Client: The target is orotate phosphoribosyltransferase from Bacteroidota.

Target sequence: MKIAPKAELINTSDEILFNLLSDLNNLKDFLPAEKIENWSATSDSCSFKIKGLAEVGLKKVATTPNSLIYLDSFKAPFKFTLNFYLEKIEDNKTNTSFVFEANINPFMKMMLEKPLNQFFNEIIVNLKARY

Starting minibinder: SEAELNNQRKQYSNLEIMAVELMIKKFKEVLAKGPKQAKEIKQSIKEAKGYLKEFKKLYKQKKYKEFVEYYNKNIADLEKIHDFLVEVEEEANQ

Computed backbone of the complex, before any changes:
Amino acid sequence: MKIAPKAELINTSDEILFNLLSDLNNLKDFLPAEKIENWSATSDSCSFKIKGLAEVGLKKVATTPNSLIYLDSFKAPFKFTLNFYLEKIEDNKTNTSFVFEANINPFMKMMLEKPLNQFFNEIIVNLKARY
Amino acid sequence: SEAELNNQRKQYSNLEIMAVELMIKKFKEVLAKGPKQAKEIKQSIKEAKGYLKEFKKLYKQKKYKEFVEYYNKNIADLEKIHDFLVEVEEEANQ
């Protein structure tokens, strides 16, 4: 299963976004606050519960400066990856996207796809609203 | 660790219960529309409820390893039921 919300043009630099997203303490600000609980984080990991679904942990396993933050799952019911992609368009405009990816059966996909699409779309909306 | 693996299985089992419950709900929504395959849909609901009963039993007993084993043994049947749901939903939305 692959979930990739529509990329958004964010009104800030790739460097500012990279530094923001690379510190996982900051990720809480962009999660839908009403849909999560039990938040915990460090600069390179976080965990929380998505209400009515599951516990999720994310750990930063690799970066490419100003362009990629690669997150791997832990404490989750199945393995997945979550990657942030940053593309400089102008000094103060960055095309921003992310990709959630998991190898799950079609039956589980039926149940998860809509709630996870809604959850991830709110992250992009919140990120765009900040700038 | 064994505690982390057990928690992972517990969470996985809960998601599978939710998926079967959603599948039954969707079959009932199609059934309410008066579909051509009403008898087959009713049979699919009965089969799904049989799996759900065993899933809930194992979950309540905290037998998450046995849950995963039972799920893996029966996944092919659950996928066939899901494929049928997709077919009848598409027919109902024409």

Consultant: Every structure and outcome here is a model's prediction, plausible but unverified by measurement.

Client: In the binder's first helix, Y12 rests on target M108, and A19 on target F107 and M111. Give me a call on Y12->W with A19->S: keep, cut, or indifferent?

Consultant: Keep; predicted binding improves, and this variant becomes the incumbent. W12 reaches target P77 as well as M108, while S19 retains only F107. Binder L15 gains target F78 and L112. The larger ring may fill the nonpolar surface better, but this variant cannot separate the two substitutions.

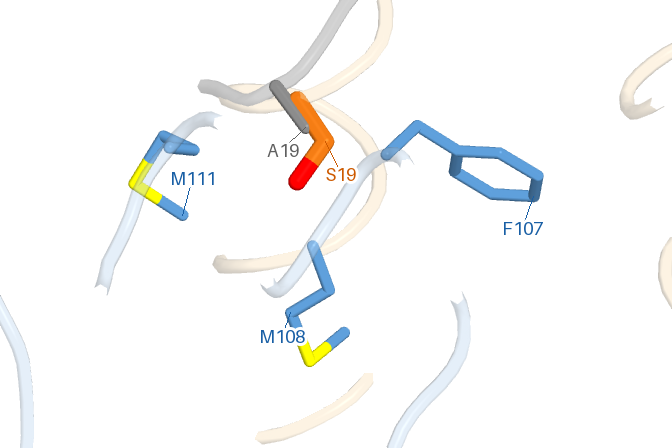
Binder A19->S beside target F107, M108 and M111, with the old side chain gray, the new one orange and target residues blue. In every panel, a dashed line is a polar contact in that particular model; only those that persist from model to model count as bonds in the text.

Client: Binder E16 hydrogen-bonds to target N105 and lies against F107 and M108. Does E16->D strengthen or weaken the complex?

Consultant: It weakens the modelled complex greatly. D16 keeps the hydrogen bond but loses both packing contacts. Aspartate is one carbon shorter and probably leaves a charge near nonpolar residues without covering them.

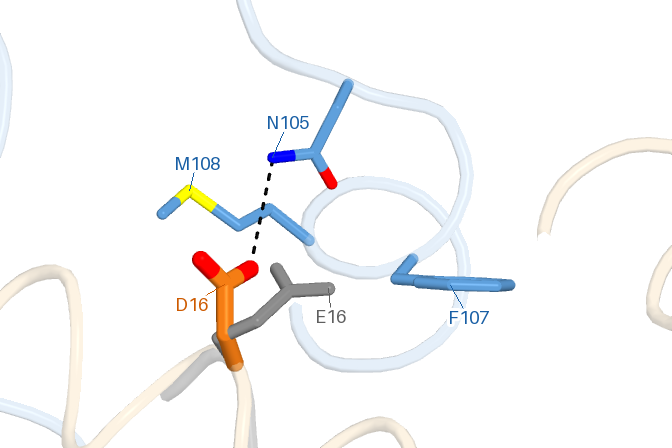
Binder E16->D with target N105, F107 and M108.

Client: Binder W12 sits on target P77 and M108. Is binding preserved in the W12->I variant?

Consultant: No, predicted binding is reduced. I12 touches the same residues, but neighbouring contacts disappear, including binder L15 with target L112. A compact, branched side chain probably cannot replace the broad ring.

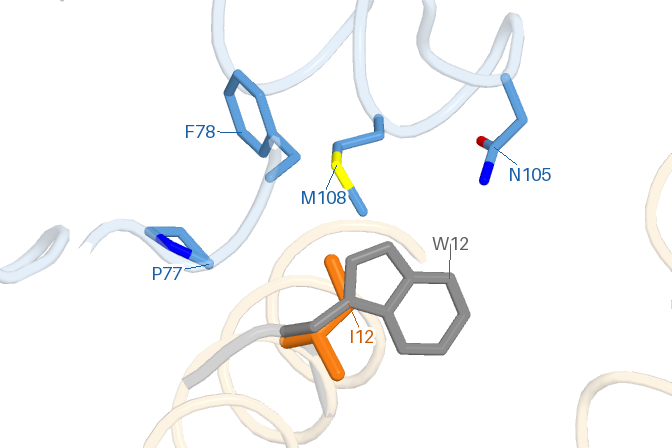
Binder W12->I with target P77, F78, N105 and M108.

Client: Could W12->K, at that same spot on P77 and M108, give the binder a tighter hold?

Consultant: No, a much looser hold is predicted. K12 only grazes P77 and leaves M108, while binder L15 loses target F78 and L112. A thin, charged side chain seems poorly suited to this greasy patch.

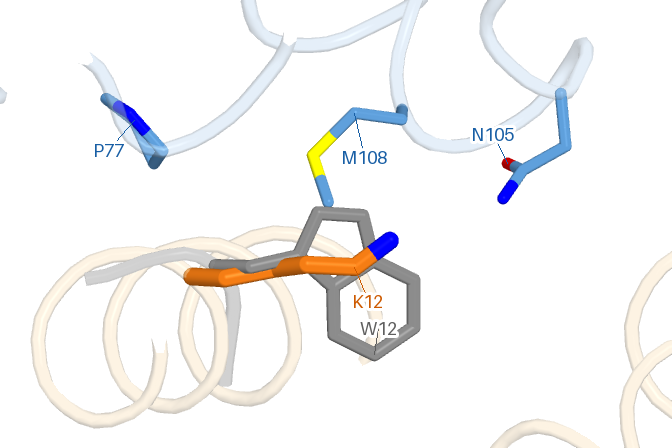
Binder W12->K with target P77, N105 and M108.

Client: Binder L15 nestles among target L53, P77, F78, M108, M111 and L112. What's your call on L15->Q?

Consultant: Cut; computed binding worsens sharply, and the binder shifts position. Q15 lies against target I104 and M108 and hydrogen-bonds to the N105 backbone, while binder Q11 loses target E55. The pocket probably disfavors an amide, which finds a polar partner elsewhere.

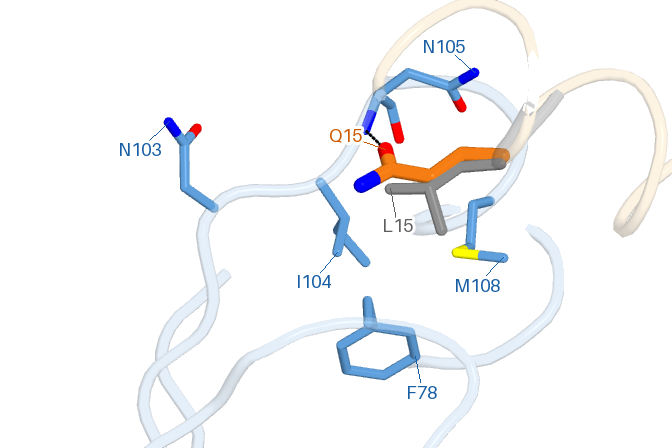
Binder L15->Q with target F78, N103, I104, N105 and M108, the old binder laid onto the new pose.

Client: Binder Q11 hydrogen-bonds to the backbone of target E55 and K75 and touches E55 and P77. Does Q11->Y, together with L15->I in that nonpolar pocket, strengthen or weaken the complex?

Consultant: It weakens it severely in the prediction, leaving no reliable placement for the binder. Losing glutamine's hydrogen bonds or changing leucine's shape could be responsible; neither can be singled out.

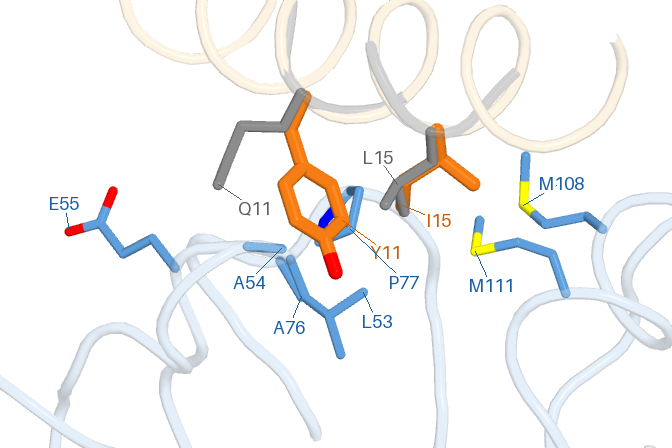
Binder Q11->Y and L15->I laid onto the earlier pose, with target L53, A54, E55, A76, P77, M108 and M111.

Client: In the third helix, binder E79 just brushes target P106 and F107. Is binding preserved with E79->L?

Consultant: Yes, predicted binding is essentially preserved, so the incumbent stays. L79 settles against P106, but binder E16 loses target F107 and binder M23 loses target M110. The gain and losses may cancel.

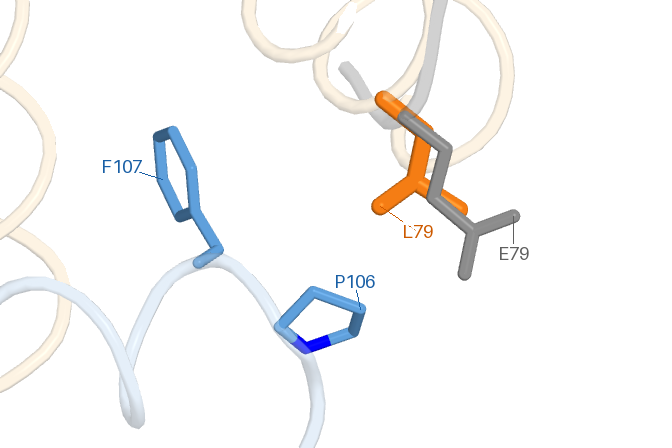
Binder E79->L with target P106 and F107.

Client: Binder Y71 hydrogen-bonds to target N105 and leans on F107. Could Y71->F, combined with L15->A in the pocket, tighten the hold?

Consultant: No, the expected hold is far looser. A15 scarcely reaches M108 and M111, and F71 keeps F107 but lacks the hydroxyl for N105. Both the emptied pocket and the missing hydrogen bond could contribute.

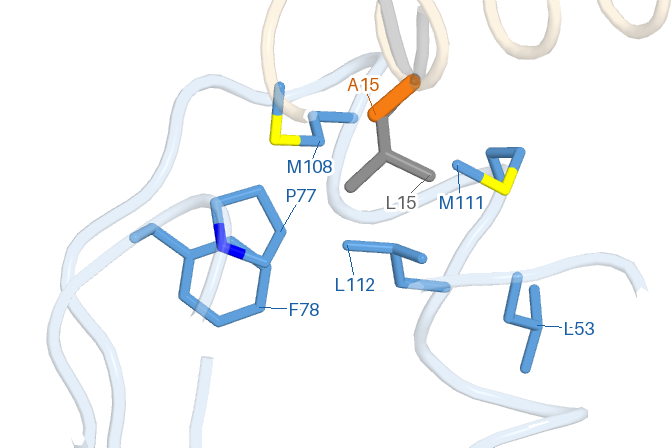
Binder L15->A with target L53, P77, F78, M108, M111 and L112.

Client: Binder M18 lies against target M111. Keep, cut, or indifferent on M18->R?

Consultant: Keep; modelled binding improves, making this the incumbent. R18 retains M111 and adds a hydrogen bond to the backbone of target G52, although binder L15 loses target L53 and F78. Arginine's long stem probably does methionine's job while its tip reaches a backbone carbonyl.

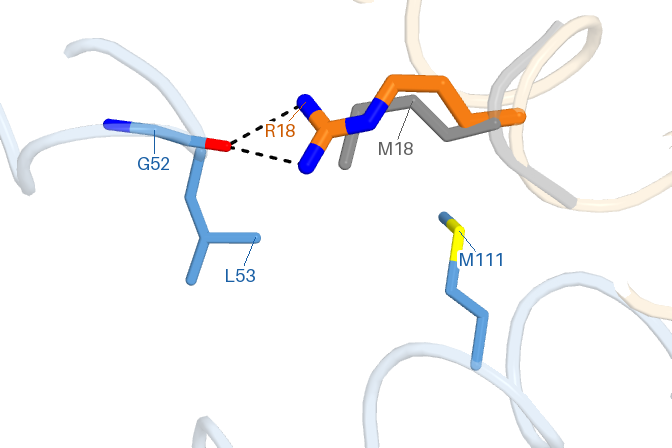
Binder M18->R with target G52, L53 and M111.

Client: Binder E16 now hydrogen-bonds to target N105 and touches M108. Does E16->Q strengthen or weaken the complex?

Consultant: It weakens the predicted complex considerably. Q16 keeps M108 but loses the hydrogen bond, and binder I75 and L78 come away from target F107. A polar tip without a partner may be costly here.

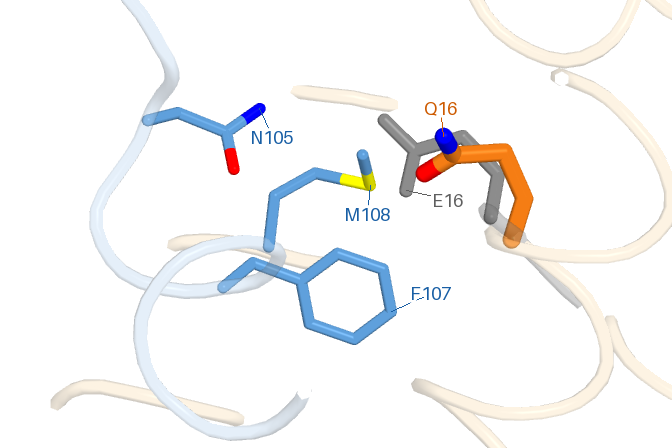
Binder E16->Q with target N105, F107 and M108.

Client: Is binding preserved if E16->L replaces that same glutamate beside N105 and M108?

Consultant: Yes, it is essentially preserved in the model, and the incumbent stands. L16 also keeps M108 without bonding to N105. Unlike glutamine, it has no polar tip to satisfy, so hydrophobic packing may compensate.

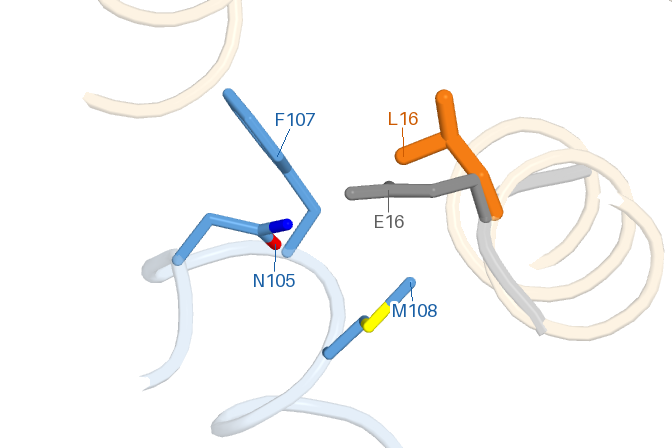
Binder E16->L with target N105, F107 and M108.

Client: Binder Q8 skims target K75, A76 and P77. Could Q8->M tighten the hold?

Consultant: No, the predicted hold stays similar, so Q8 remains. M8 merely skims A76 and P77, probably too lightly for its hydrophobicity to matter.

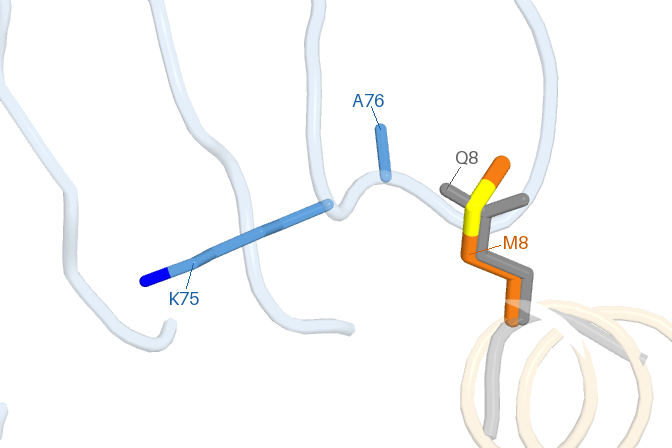
Binder Q8->M with target K75 and A76.

Client: Back at binder E16, with its N105 hydrogen bond and M108 contact, what's your call on E16->I?

Consultant: Keep; computed binding improves, and this becomes the incumbent. I16 touches only M108, but binder W12 gains target I104, L15 regains target L53, and S19 hydrogen-bonds to the target F107 backbone. Binder Q11 loses its bond to target K75. Isoleucine's branching may seat the helix better, though its own contacts don't explain its advantage over leucine.

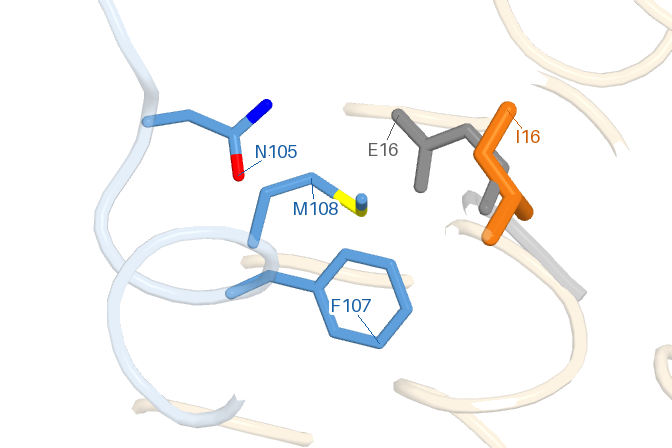
Binder E16->I with target N105, F107 and M108.

Client: Binder Q8 now rests on target K75, while Q11 bonds to the target E55 backbone and touches E55 and P77. Does Q8->Y with Q11->N strengthen or weaken the complex?

Consultant: It weakens the modelled complex drastically, and no dependable pose emerges. Asparagine may be too short to reach the backbone, or tyrosine too bulky; the pairing leaves this open.

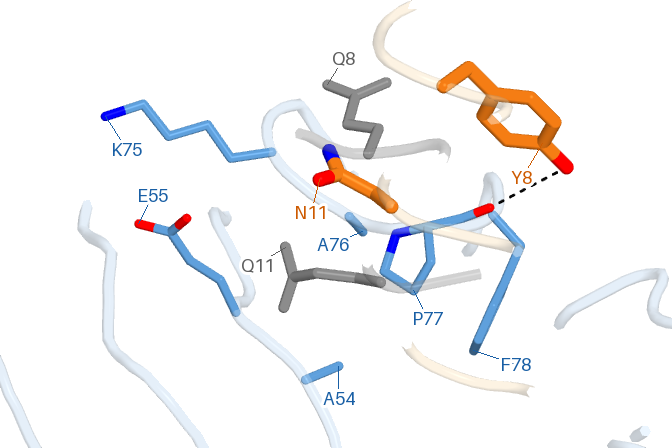
Binder Q8->Y and Q11->N with target A54, E55, K75, A76, P77 and F78.

Client: Binder H82 covers target P106, F107 and M110. Is binding preserved in the H82->F variant?

Consultant: Yes, expected binding is about the same, so H82 stays. F82 covers the same residues, suggesting that either flat ring serves.

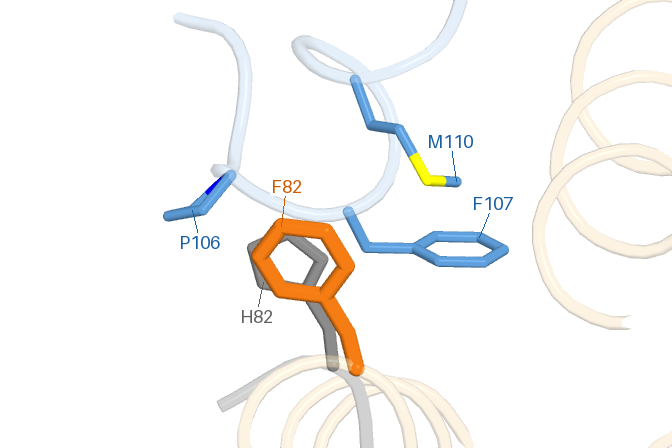
Binder H82->F with target P106, F107 and M110.

Client: Could Q8->R, replacing the glutamine against target K75, give a tighter hold?

Consultant: No, the computed hold stays similar, and the incumbent is unchanged. R8 trades K75 for target A76. This peripheral position appears to tolerate different flexible side chains.

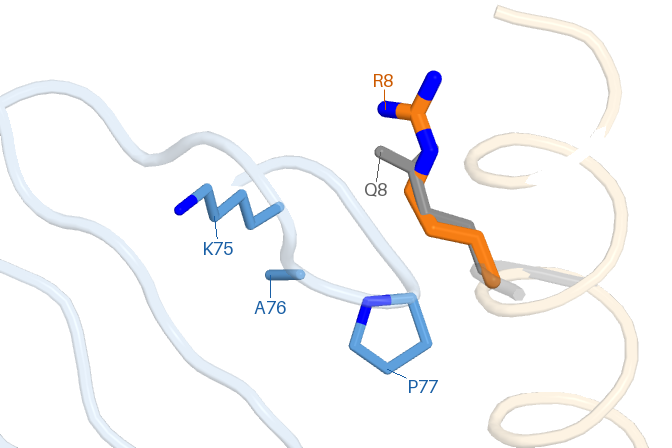
Binder Q8->R with target K75, A76 and P77.

Client: Binder W12 now spans target P77, F78, I104 and M108. Keep, cut, or indifferent on W12->Y?

Consultant: Cut; predicted binding worsens greatly. Y12 reaches only P77 and M108, and binder S19 loses its hydrogen bond to target F107. This isolates tryptophan's value in the incumbent, probably because its double ring covers more surface.

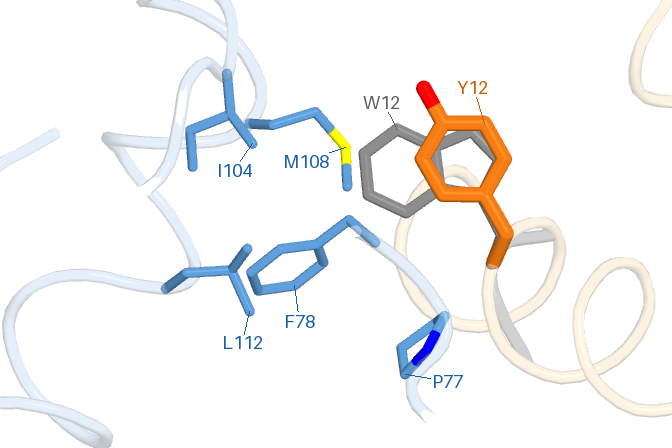
Binder W12->Y with target P77, F78, I104, M108 and L112.

Client: Which design comes out best?

Consultant: The one carrying Y12->W, E16->I, M18->R and A19->S. It is predicted to bind far better than the start, with a confidently modelled interface.

Final sequence: SEAELNNQRKQWSNLIIRSVELMIKKFKEVLAKGPKQAKEIKQSIKEAKGYLKEFKKLYKQKKYKEFVEYYNKNIADLEKIHDFLVEVEEEANQ

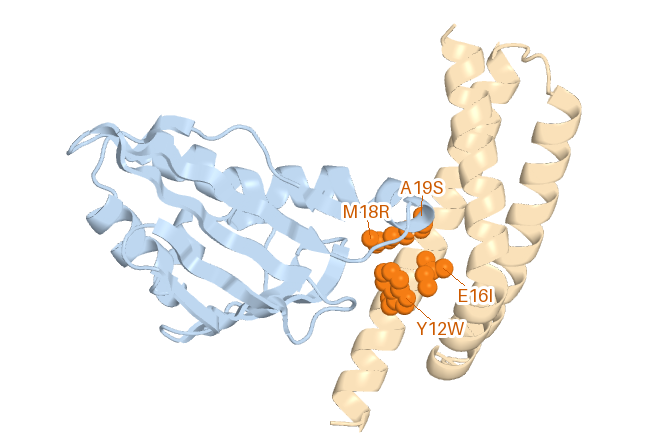
The final complex, with the target pale blue, the binder pale orange and side chains that differ from the start as orange spheres.

Client: What does this target want from a binder?

Consultant: The predictions favor a nonpolar core on the binder's first helix: tryptophan at 12 across target P77, F78, I104 and M108, leucine at 15 among L53, P77, M111 and L112, and isoleucine at 16 against M108. Beside it, they favor arginine at 18, reaching the target G52 backbone.

Binder Q11, S19 and Y71 hydrogen-bond to target E55, F107 and N105 respectively and look worth retaining, though none was changed alone. Binder positions 8, 79 and 82 tolerate the single substitutions tried, without predicted gain.

The predictions argue against smaller or charged residues at 12, glutamine at 15, and aspartate or glutamine at 16. Every paired change involving Q11 or L15 also fares much worse.